User: I'd like to learn what makes a binder better against one target, cytochrome b562 from Gallibacterium. The starting binder is a nanobody of 116 residues. How does it sit? Here are both sequences.
Target: MNTKSLIKTALFSSLLAFSSISFADTVVQEMQSFKENIGPVLKAENAEMMQKHLGELKAAAQRSLELVPGSLVKKGKDSAEFKDYQQGMQHFIAVIDESSALAAKGELEQAKEKAKDLLSIRNEYHKKYK
Starting binder: QVQLQESGGGLVQAGGSLRLSCVASGRPVSRYVNVWFRQAPGKERKFVAAIGRGGTEYAESVKGRFTISRDNAKNTVHLQMNSLKPEDTAVYYCHSLSLRGGDEYWGKGTQVTVSS

The two are predicted to dock like this:
Amino acid sequence: MNTKSLIKTALFSSLLAFSSISFADTVVQEMQSFKENIGPVLKAENAEMMQKHLGELKAAAQRSLELVPGSLVKKGKDSAEFKDYQQGMQHFIAVIDESSALAAKGELEQAKEKAKDLLSIRNEYHKKYK
Amino acid sequence: QVQLQESGGGLVQAGGSLRLSCVASGRPVSRYVNVWFRQAPGKERKFVAAIGRGGTEYAESVKGRFTISRDNAKNTVHLQMNSLKPEDTAVYYCHSLSLRGGDEYWGKGTQVTVSS
């Protein structure tokens, strides 16, 4: 068998598939931060804890606006897909700001209800652009 | 800033080869993902190939025929195009993209025409 693949593949030929993965990972850290902080926002016991995790989410979303997802290299920054990515991150930030404003008014349960939108946005954009 | 200048286009018979070059000025090509796109008349611009620090990527229609490479000492990106076909006829654009910060630069394009 392998003769040919010896192979590499044998590591080699199949291993070379790794080369394309490097373009896909620019947003991975930020998606991990979303994953780690949305739950704590929804379960926060007080406004101070909610604001802490909303702050982490906002920082990650702001950094994401400065990134080009590796999956979008082939489309380019003038593509509809890249505009959708940016609009999604801007929408994420708007939801964070609304939730934060509610928490600042002492309306913790309303802030949590608004923050549920963060799950939907994260899930949509994770599947689209990973 | 970065400026990109393509060269190496021209007229070639089907089955022939061309080598495109893209010379960058300003910053090293190694700071960017370097991409070739092409655009046929009346059609949308399409991805051809990319090279970055983690490797290379090709459009399915060119795999096995085209090879992207970089010469960092000359600050140049190349596209070796073999076994050319009439459907490869297009203006080829060199593109440099920073995935962090989103800076992007485009060359003016070079025409490739493949005659049957």

Expert: Structures and effects alike are computed, not measured: every effect I report rests on an interface score from a structure prediction model. Numbering simply runs along each chain, not by an antibody scheme.

In the modelled complex, the nanobody covers a greasy patch on the target edged with positive charge. Binder V33 (CDR1) and A50 (CDR2) rest against target F23. E57 (CDR2) touches F23 and K74 and forms a salt bridge with K74. Framework residues F37 and F47 lie against K74, while R45 pairs with target D78. In CDR3, L97 meets V68 and K77, and L99 reaches T26, V68 and V73, with a backbone-to-backbone hydrogen bond to V68. R100 contacts L67, G101 shares a backbone-to-backbone hydrogen bond with E66, the backbone of G102 bonds to K77, and E104 lies against K77. This is the first baseline.

User: Take G54Y with L99Y. G54, in CDR2, only brushes target S19 and S22, while L99 sits among T26, V68 and V73. Does the pair make a stronger partner for the target than the baseline?

Expert: No, a much weaker one is predicted, so the baseline stays. The model finds no reliable placement for either tyrosine. Tyrosine is bulkier and more polar than leucine, which may suit the greasy site around V68 and V73 poorly, but G54Y could be to blame as well.

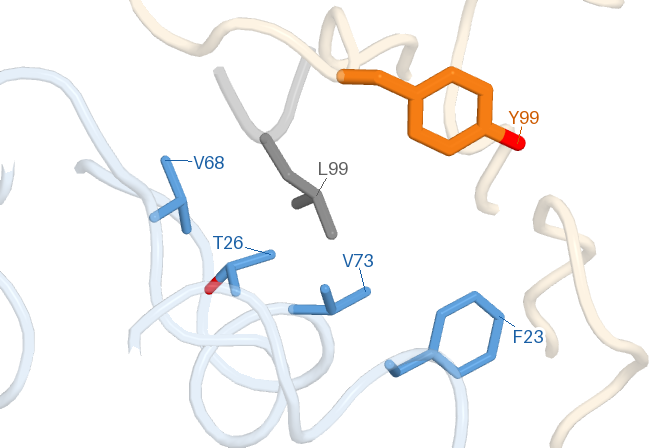
Close-up of L99Y laid onto the baseline's pose, with the old side chain gray, the new one orange, and target residues F23, T26, V68 and V73 blue. Throughout, dashed lines are the polar contacts of just the one model drawn; a bond that most other predictions lack is treated as absent in the text.

User: Now G52V and G54I, both in CDR2. G52 grazes target F23, and G54 grazes S19 and S22. Does this variant gain or lose affinity?

Expert: It is predicted to lose affinity, by a large margin, and neither mutation is kept. No trustworthy contacts emerge for V52 or I54. Both replace glycine, the smallest residue, with a branched side chain, so crowding or a stiffer loop is a fair guess.

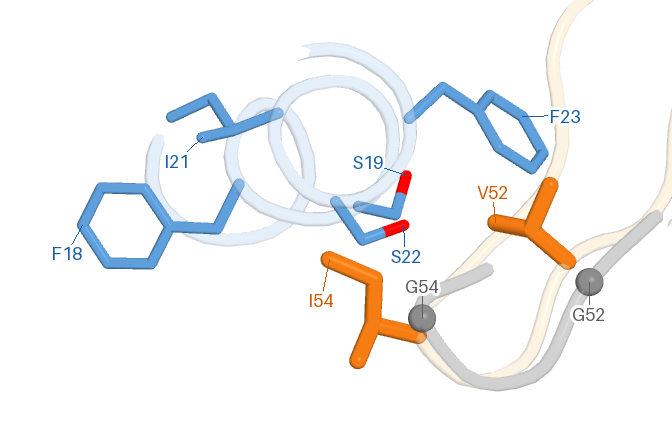
Close-up of G52V and G54I laid onto the baseline's pose, with target residues F18, S19, I21, S22 and F23.

User: What about A50L alone? A50 is the small CDR2 residue resting on target F23. Would the variant outcompete the baseline?

Expert: Plausibly it would lose; the prediction is plainly worse, though not among the collapses. The baseline is unchanged. How L50 would sit is left uncertain. Leucine is greasy enough for F23, so its extra size is the likelier difficulty in this background.

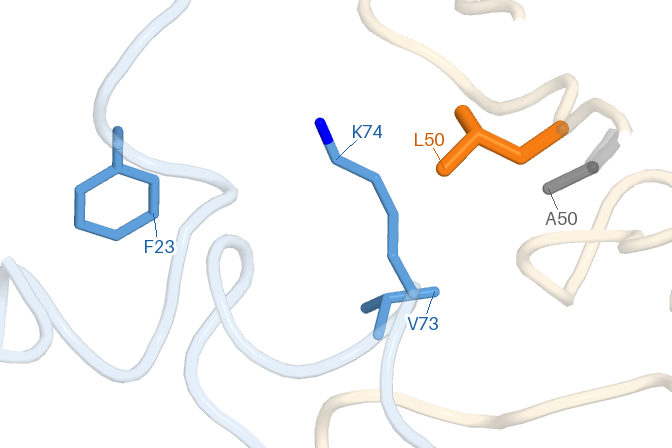
Close-up of A50L, with target residues F23, V73 and K74.

User: What happens to affinity when E104K is introduced? E104, in CDR3, lies against target K77.

Expert: Affinity is predicted to fall sharply, and E104 remains. The model offers no dependable position for K104. Because this mutation is alone, the loss belongs to it, and the likely reason is charge: a negative residue facing a lysine becomes a positive one.

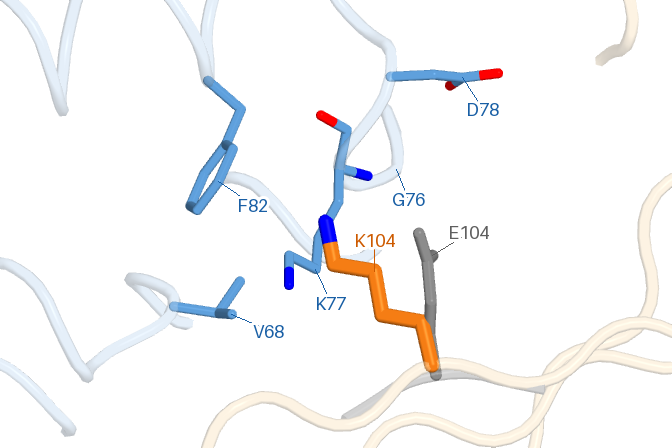
Close-up of E104K laid onto the baseline's pose, with target residues V68, G76, K77, D78 and F82.

User: Next, T56I with G101V. T56 in CDR2 has a faint contact with target S19, and G101 in CDR3 has its backbone bond to E66. Is this a stronger partner than the baseline?

Expert: No, it is predicted to be far weaker, and the baseline holds. Neither new residue can be placed with confidence, so the fate of the E66 bond is unclear. Both changes add greasy surface, possibly a poor trade near polar S19 and E66, but the two can't be separated.

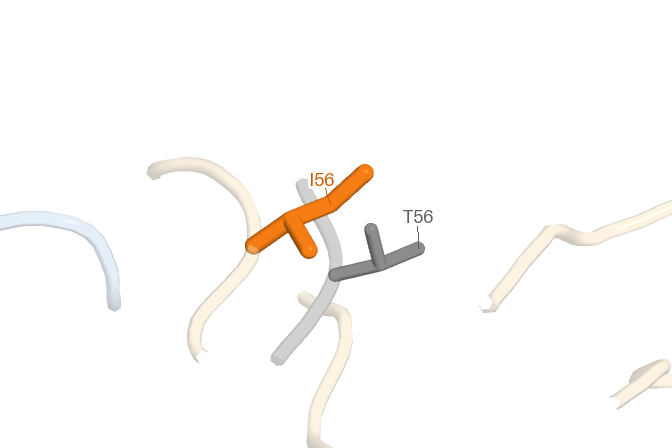
Close-up of T56I, where no target residue is close enough to be drawn.

User: Consider R100F and G102E, both in CDR3. R100 touches target L67, and the backbone of G102 bonds to K77. Does affinity go up or down?

Expert: Down, and heavily, by prediction, so both originals stay. The modelled contacts of F100 and E102 are too unsure to read. A negative charge near K77 might have been expected to help; whatever it offers doesn't rescue the pair. The contacts don't explain more than that.

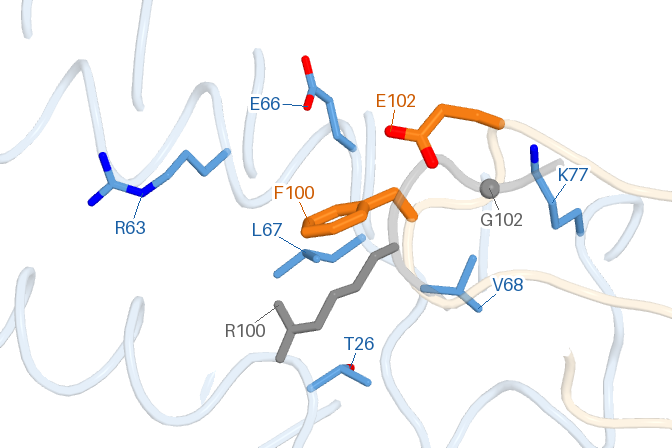
Close-up of R100F and G102E laid onto the baseline's pose, with target residues T26, R63, E66, L67, V68 and K77.

User: L97M is a single mutation in CDR3, where L97 sits on target V68 and K77. Would it beat the baseline?

Expert: Plausibly not; it is predicted to be plainly worse, and L97 stays. M97 manages only faint contacts with V68, V73 and G76, and its touch on K77 is gone. Methionine is also greasy, so the likely difference is shape: its unbranched chain seems to fill this spot less well.

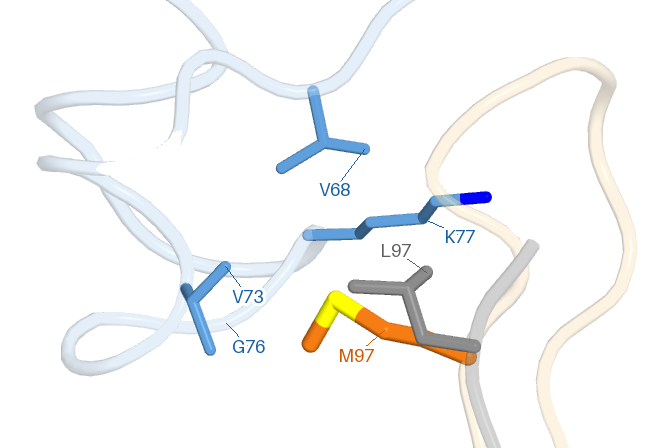
Close-up of L97M, with target residues V68, V73, G76 and K77.

User: And L97V, at the same place, against the same V68 and K77?

Expert: Affinity is again expected to drop plainly, and the leucine is kept. V97 touches V73 and K77 but no longer V68, and neighbouring L99 loses its contact with T26. Valine is shorter than leucine, which probably leaves the site less well filled.

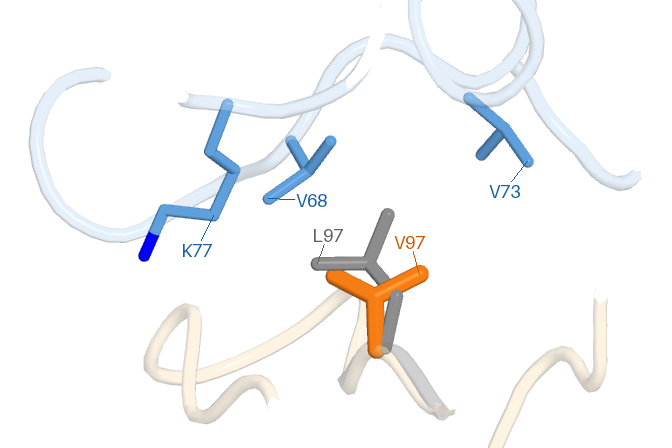
Close-up of L97V, with the old binder laid onto the new pose and target residues V68, V73 and K77.

User: Then G54S with G102H. G54 brushes target S19 and S22; G102 gives the backbone bond to K77. Does this make a stronger partner?

Expert: No, a far weaker one on prediction, and the baseline carries on. No firm picture forms around S54 or H102. Serine is small, so the much larger histidine is the easier suspect, though the pair leaves that unproven.

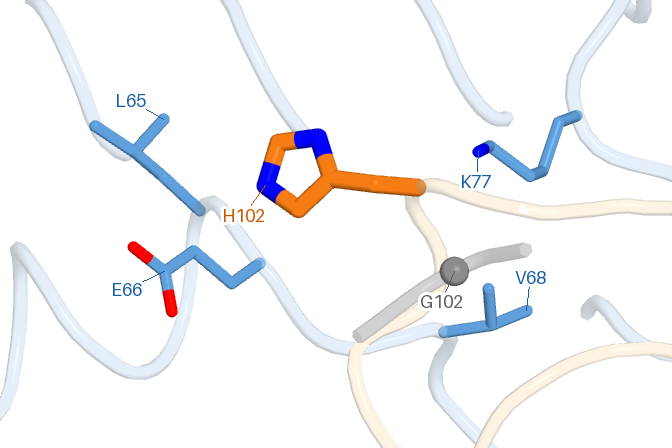
Close-up of G102H, with target residues L65, E66, V68 and K77.

User: Suppose the same two glycines become G54L and G102R. Gain or loss?

Expert: A large predicted loss, so both glycines remain. Once more, the new side chains have no settled place. Arginine brings a positive charge towards target K77, which could repel it, but L54 may share the blame.

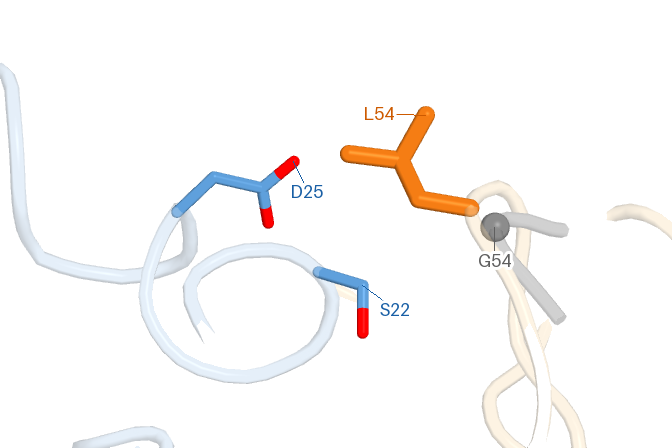
Close-up of G54L, with target residues S22 and D25.

User: Here is a triple: T56L, L97F and G102S. T56 grazes target S19, L97 sits on V68 and K77, and G102's backbone bonds to K77. Would this design outcompete the baseline?

Expert: Plausibly it would lose, with a plain predicted drop, and none of the three is adopted. The model is unsure of all three new contacts. Phenylalanine is greasy but bulkier and flatter than leucine, so fit at 97 is one possible cause among three.

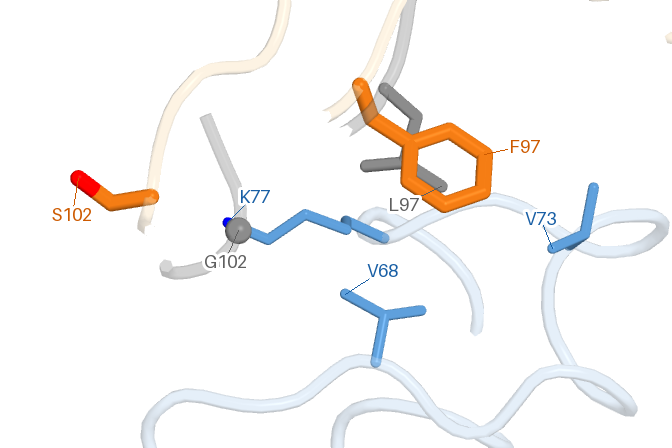
Close-up of L97F and G102S laid onto the baseline's pose, with target residues V68, V73 and K77.

User: What does affinity do with A50W, E57M and G102L? A50 touches target F23, E57 touches F23 and has the salt bridge to K74, and G102 bonds to K77.

Expert: It is predicted to fall a long way, and the baseline stands. Nothing reliable can be said about where the three new side chains go. Methionine has no charge to pair with K74, a likely cost, but the other two mutations cloud the verdict.

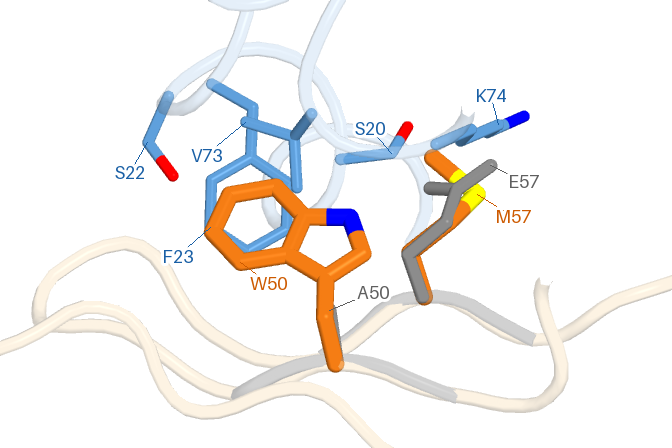
Close-up of A50W and E57M laid onto the baseline's pose, with target residues S20, S22, F23, V73 and K74.

User: Try E57D, L99M and E104D together. E57 pairs with target K74, L99 sits among T26, V68 and V73, and E104 lies against K77. Is the result a stronger partner?

Expert: Yes, a plainly stronger one is predicted, and all three mutations enter the baseline. D57 keeps the salt bridge to K74 and the contact with F23. M99 keeps every contact L99 had. D104 now forms a salt bridge with K77, and the backbone of S98 gains a hydrogen bond to K77, while L97 loses V68. The new charge pairing may help, but no single mutation can claim the gain.

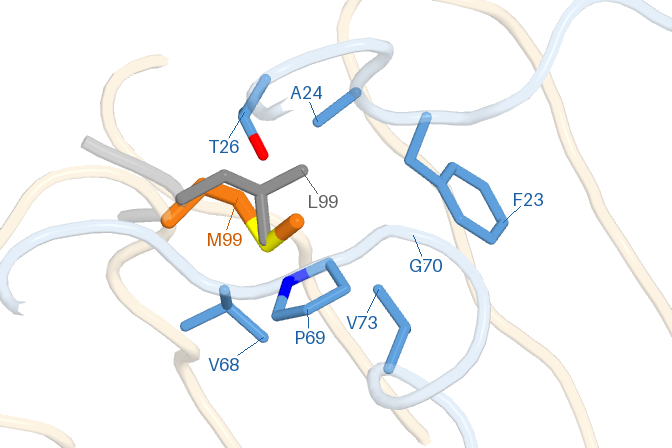
Close-up of L99M, with target residues F23, A24, T26, V68, P69, G70 and V73.

User: From that new baseline, take V33I, D57I and L97F. V33 rests on target F23, D57 touches F23 and pairs with K74, and L97 now sits on V73 and K77. Does affinity rise or fall?

Expert: It is predicted to fall steeply, and the baseline is unchanged. The three new residues have no dependable contacts. Isoleucine cannot hold a salt bridge with K74, which is a likely part of the loss, though not provably all of it.

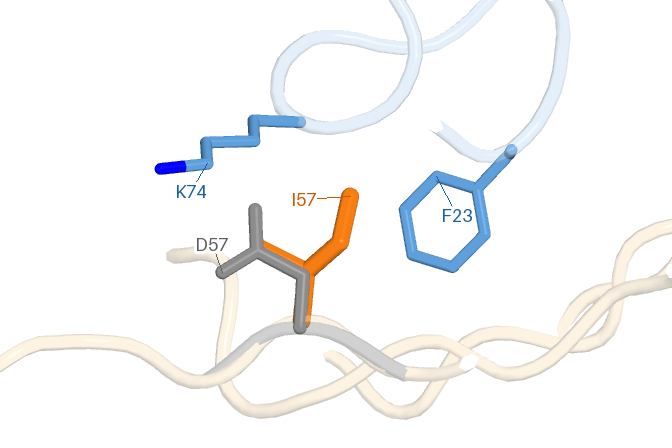
Close-up of D57I laid onto the baseline's pose, with target residues F23 and K74.

User: M99Y with D104G? M99 sits among target T26, V68 and V73, and D104 has the salt bridge to K77. Would the variant outcompete the baseline?

Expert: Plausibly it would lose, and badly, according to the prediction. M99 and D104 stay. Neither replacement settles into a clear position. Glycine has no charge to offer K77, a probable cost, and tyrosine at 99 again appears in a losing design, again with company.

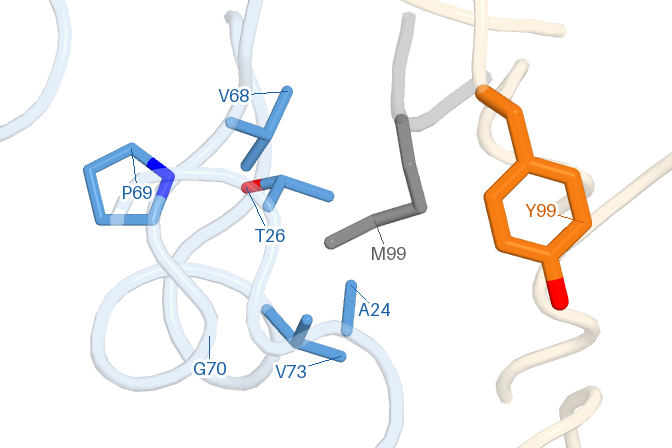
Close-up of M99Y laid onto the baseline's pose, with target residues A24, T26, V68, P69, G70 and V73.

User: What happens with G101T alone? G101 has the backbone bond to target E66.

Expert: Affinity is predicted to rise plainly, and T101 joins the baseline. Oddly, the visible contacts don't explain it. T101 only skims E66 and L67, and the backbone bond to E66 is gone. F37 gains K75 and L97 regains V68, but L97 loses K77, D57 loses F23, and S98 loses its bond to K77.

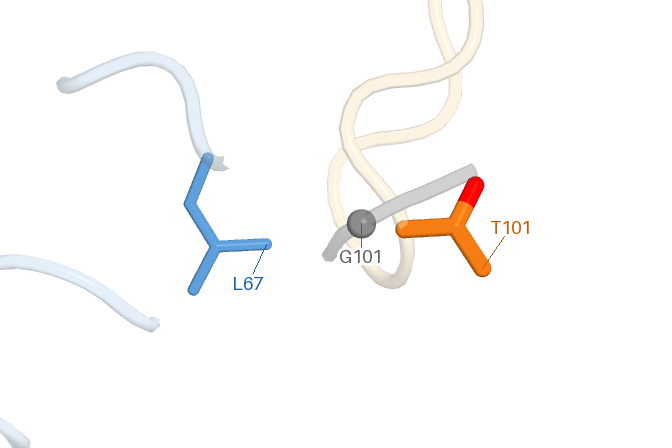
Close-up of G101T, with the old binder laid onto the new pose and target residue L67.

User: Now V35L with A50L. V35, in CDR1, barely reaches target V73, and A50 rests on F23. Is this stronger than the baseline?

Expert: Yes, plainly stronger by prediction, and both leucines are carried forward. L35 now lies firmly against V73, and L50 covers F23 and K74. More greasy surface against V73 and F23 is the likely benefit. A50L alone did poorly in the original background, so context matters; whether V35L or the earlier mutations made room for it is unknown.

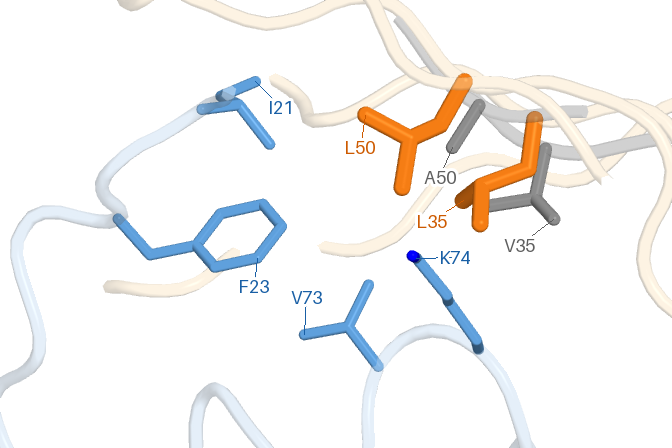
Close-up of V35L and A50L, with target residues I21, F23, V73 and K74.

User: Finally, L35E, G54S and T56I. L35 sits on target V73, while G54 brushes S20 and I21 and T56 brushes I21. Gain or loss?

Expert: A large loss is predicted, and none is kept. The model can't place the new residues convincingly. Putting a charged glutamate where leucine met greasy V73 is the likeliest fault, but the other two mutations aren't cleared.

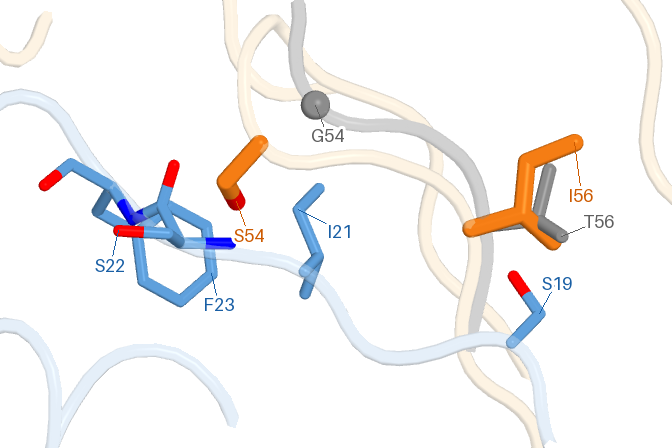
Close-up of G54S and T56I laid onto the baseline's pose, with target residues S19, I21, S22 and F23.

User: So which design ends up best?

Expert: The one with V35L, A50L, E57D, L99M, G101T and E104D, predicted to be far better than the start, with a confidently modelled interface.
Best design: QVQLQESGGGLVQAGGSLRLSCVASGRPVSRYVNLWFRQAPGKERKFVALIGRGGTDYAESVKGRFTISRDNAKNTVHLQMNSLKPEDTAVYYCHSLSMRTGDDYWGKGTQVTVSS

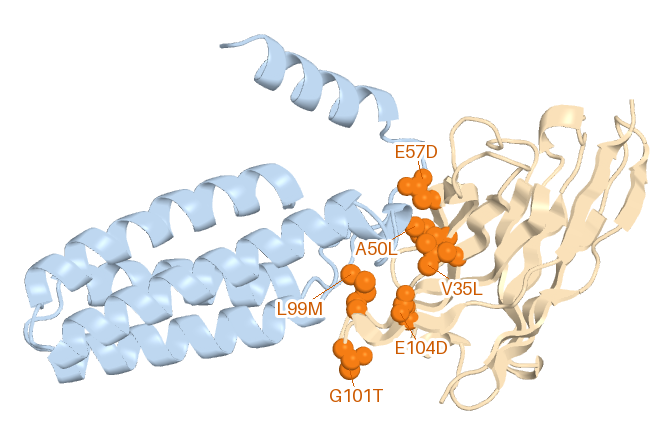
The whole final complex, target pale blue and binder pale orange, with the side chains that differ from the start as orange spheres.

User: What, then, does this target want from a binder?

Expert: The predictions favor greasy side chains in the middle and negative ones facing the lysines. V33 and L50 cover target F23, and L35 covers V73. Position 50 accepts leucine only in the later background. Position 97 favors leucine: methionine and valine each do worse alone, and phenylalanine appears only in losing groups. At 99, leucine and methionine both serve, while tyrosine is best avoided, with some doubt because it never appears alone.

Position 57 favors an acid for K74, and 104 an acid for K77. Lysine at 104 is clearly harmful, and uncharged replacements at either position occur only in losing combinations. Framework R45 keeps its pairing with D78 throughout the designs that advance.

Glycine looks safest at 52, 54 and 102, though every replacement there came with other mutations. Position 101 is different: threonine helps on its own, for reasons the contacts don't show. Whether any of these designs really binds remains to be tested.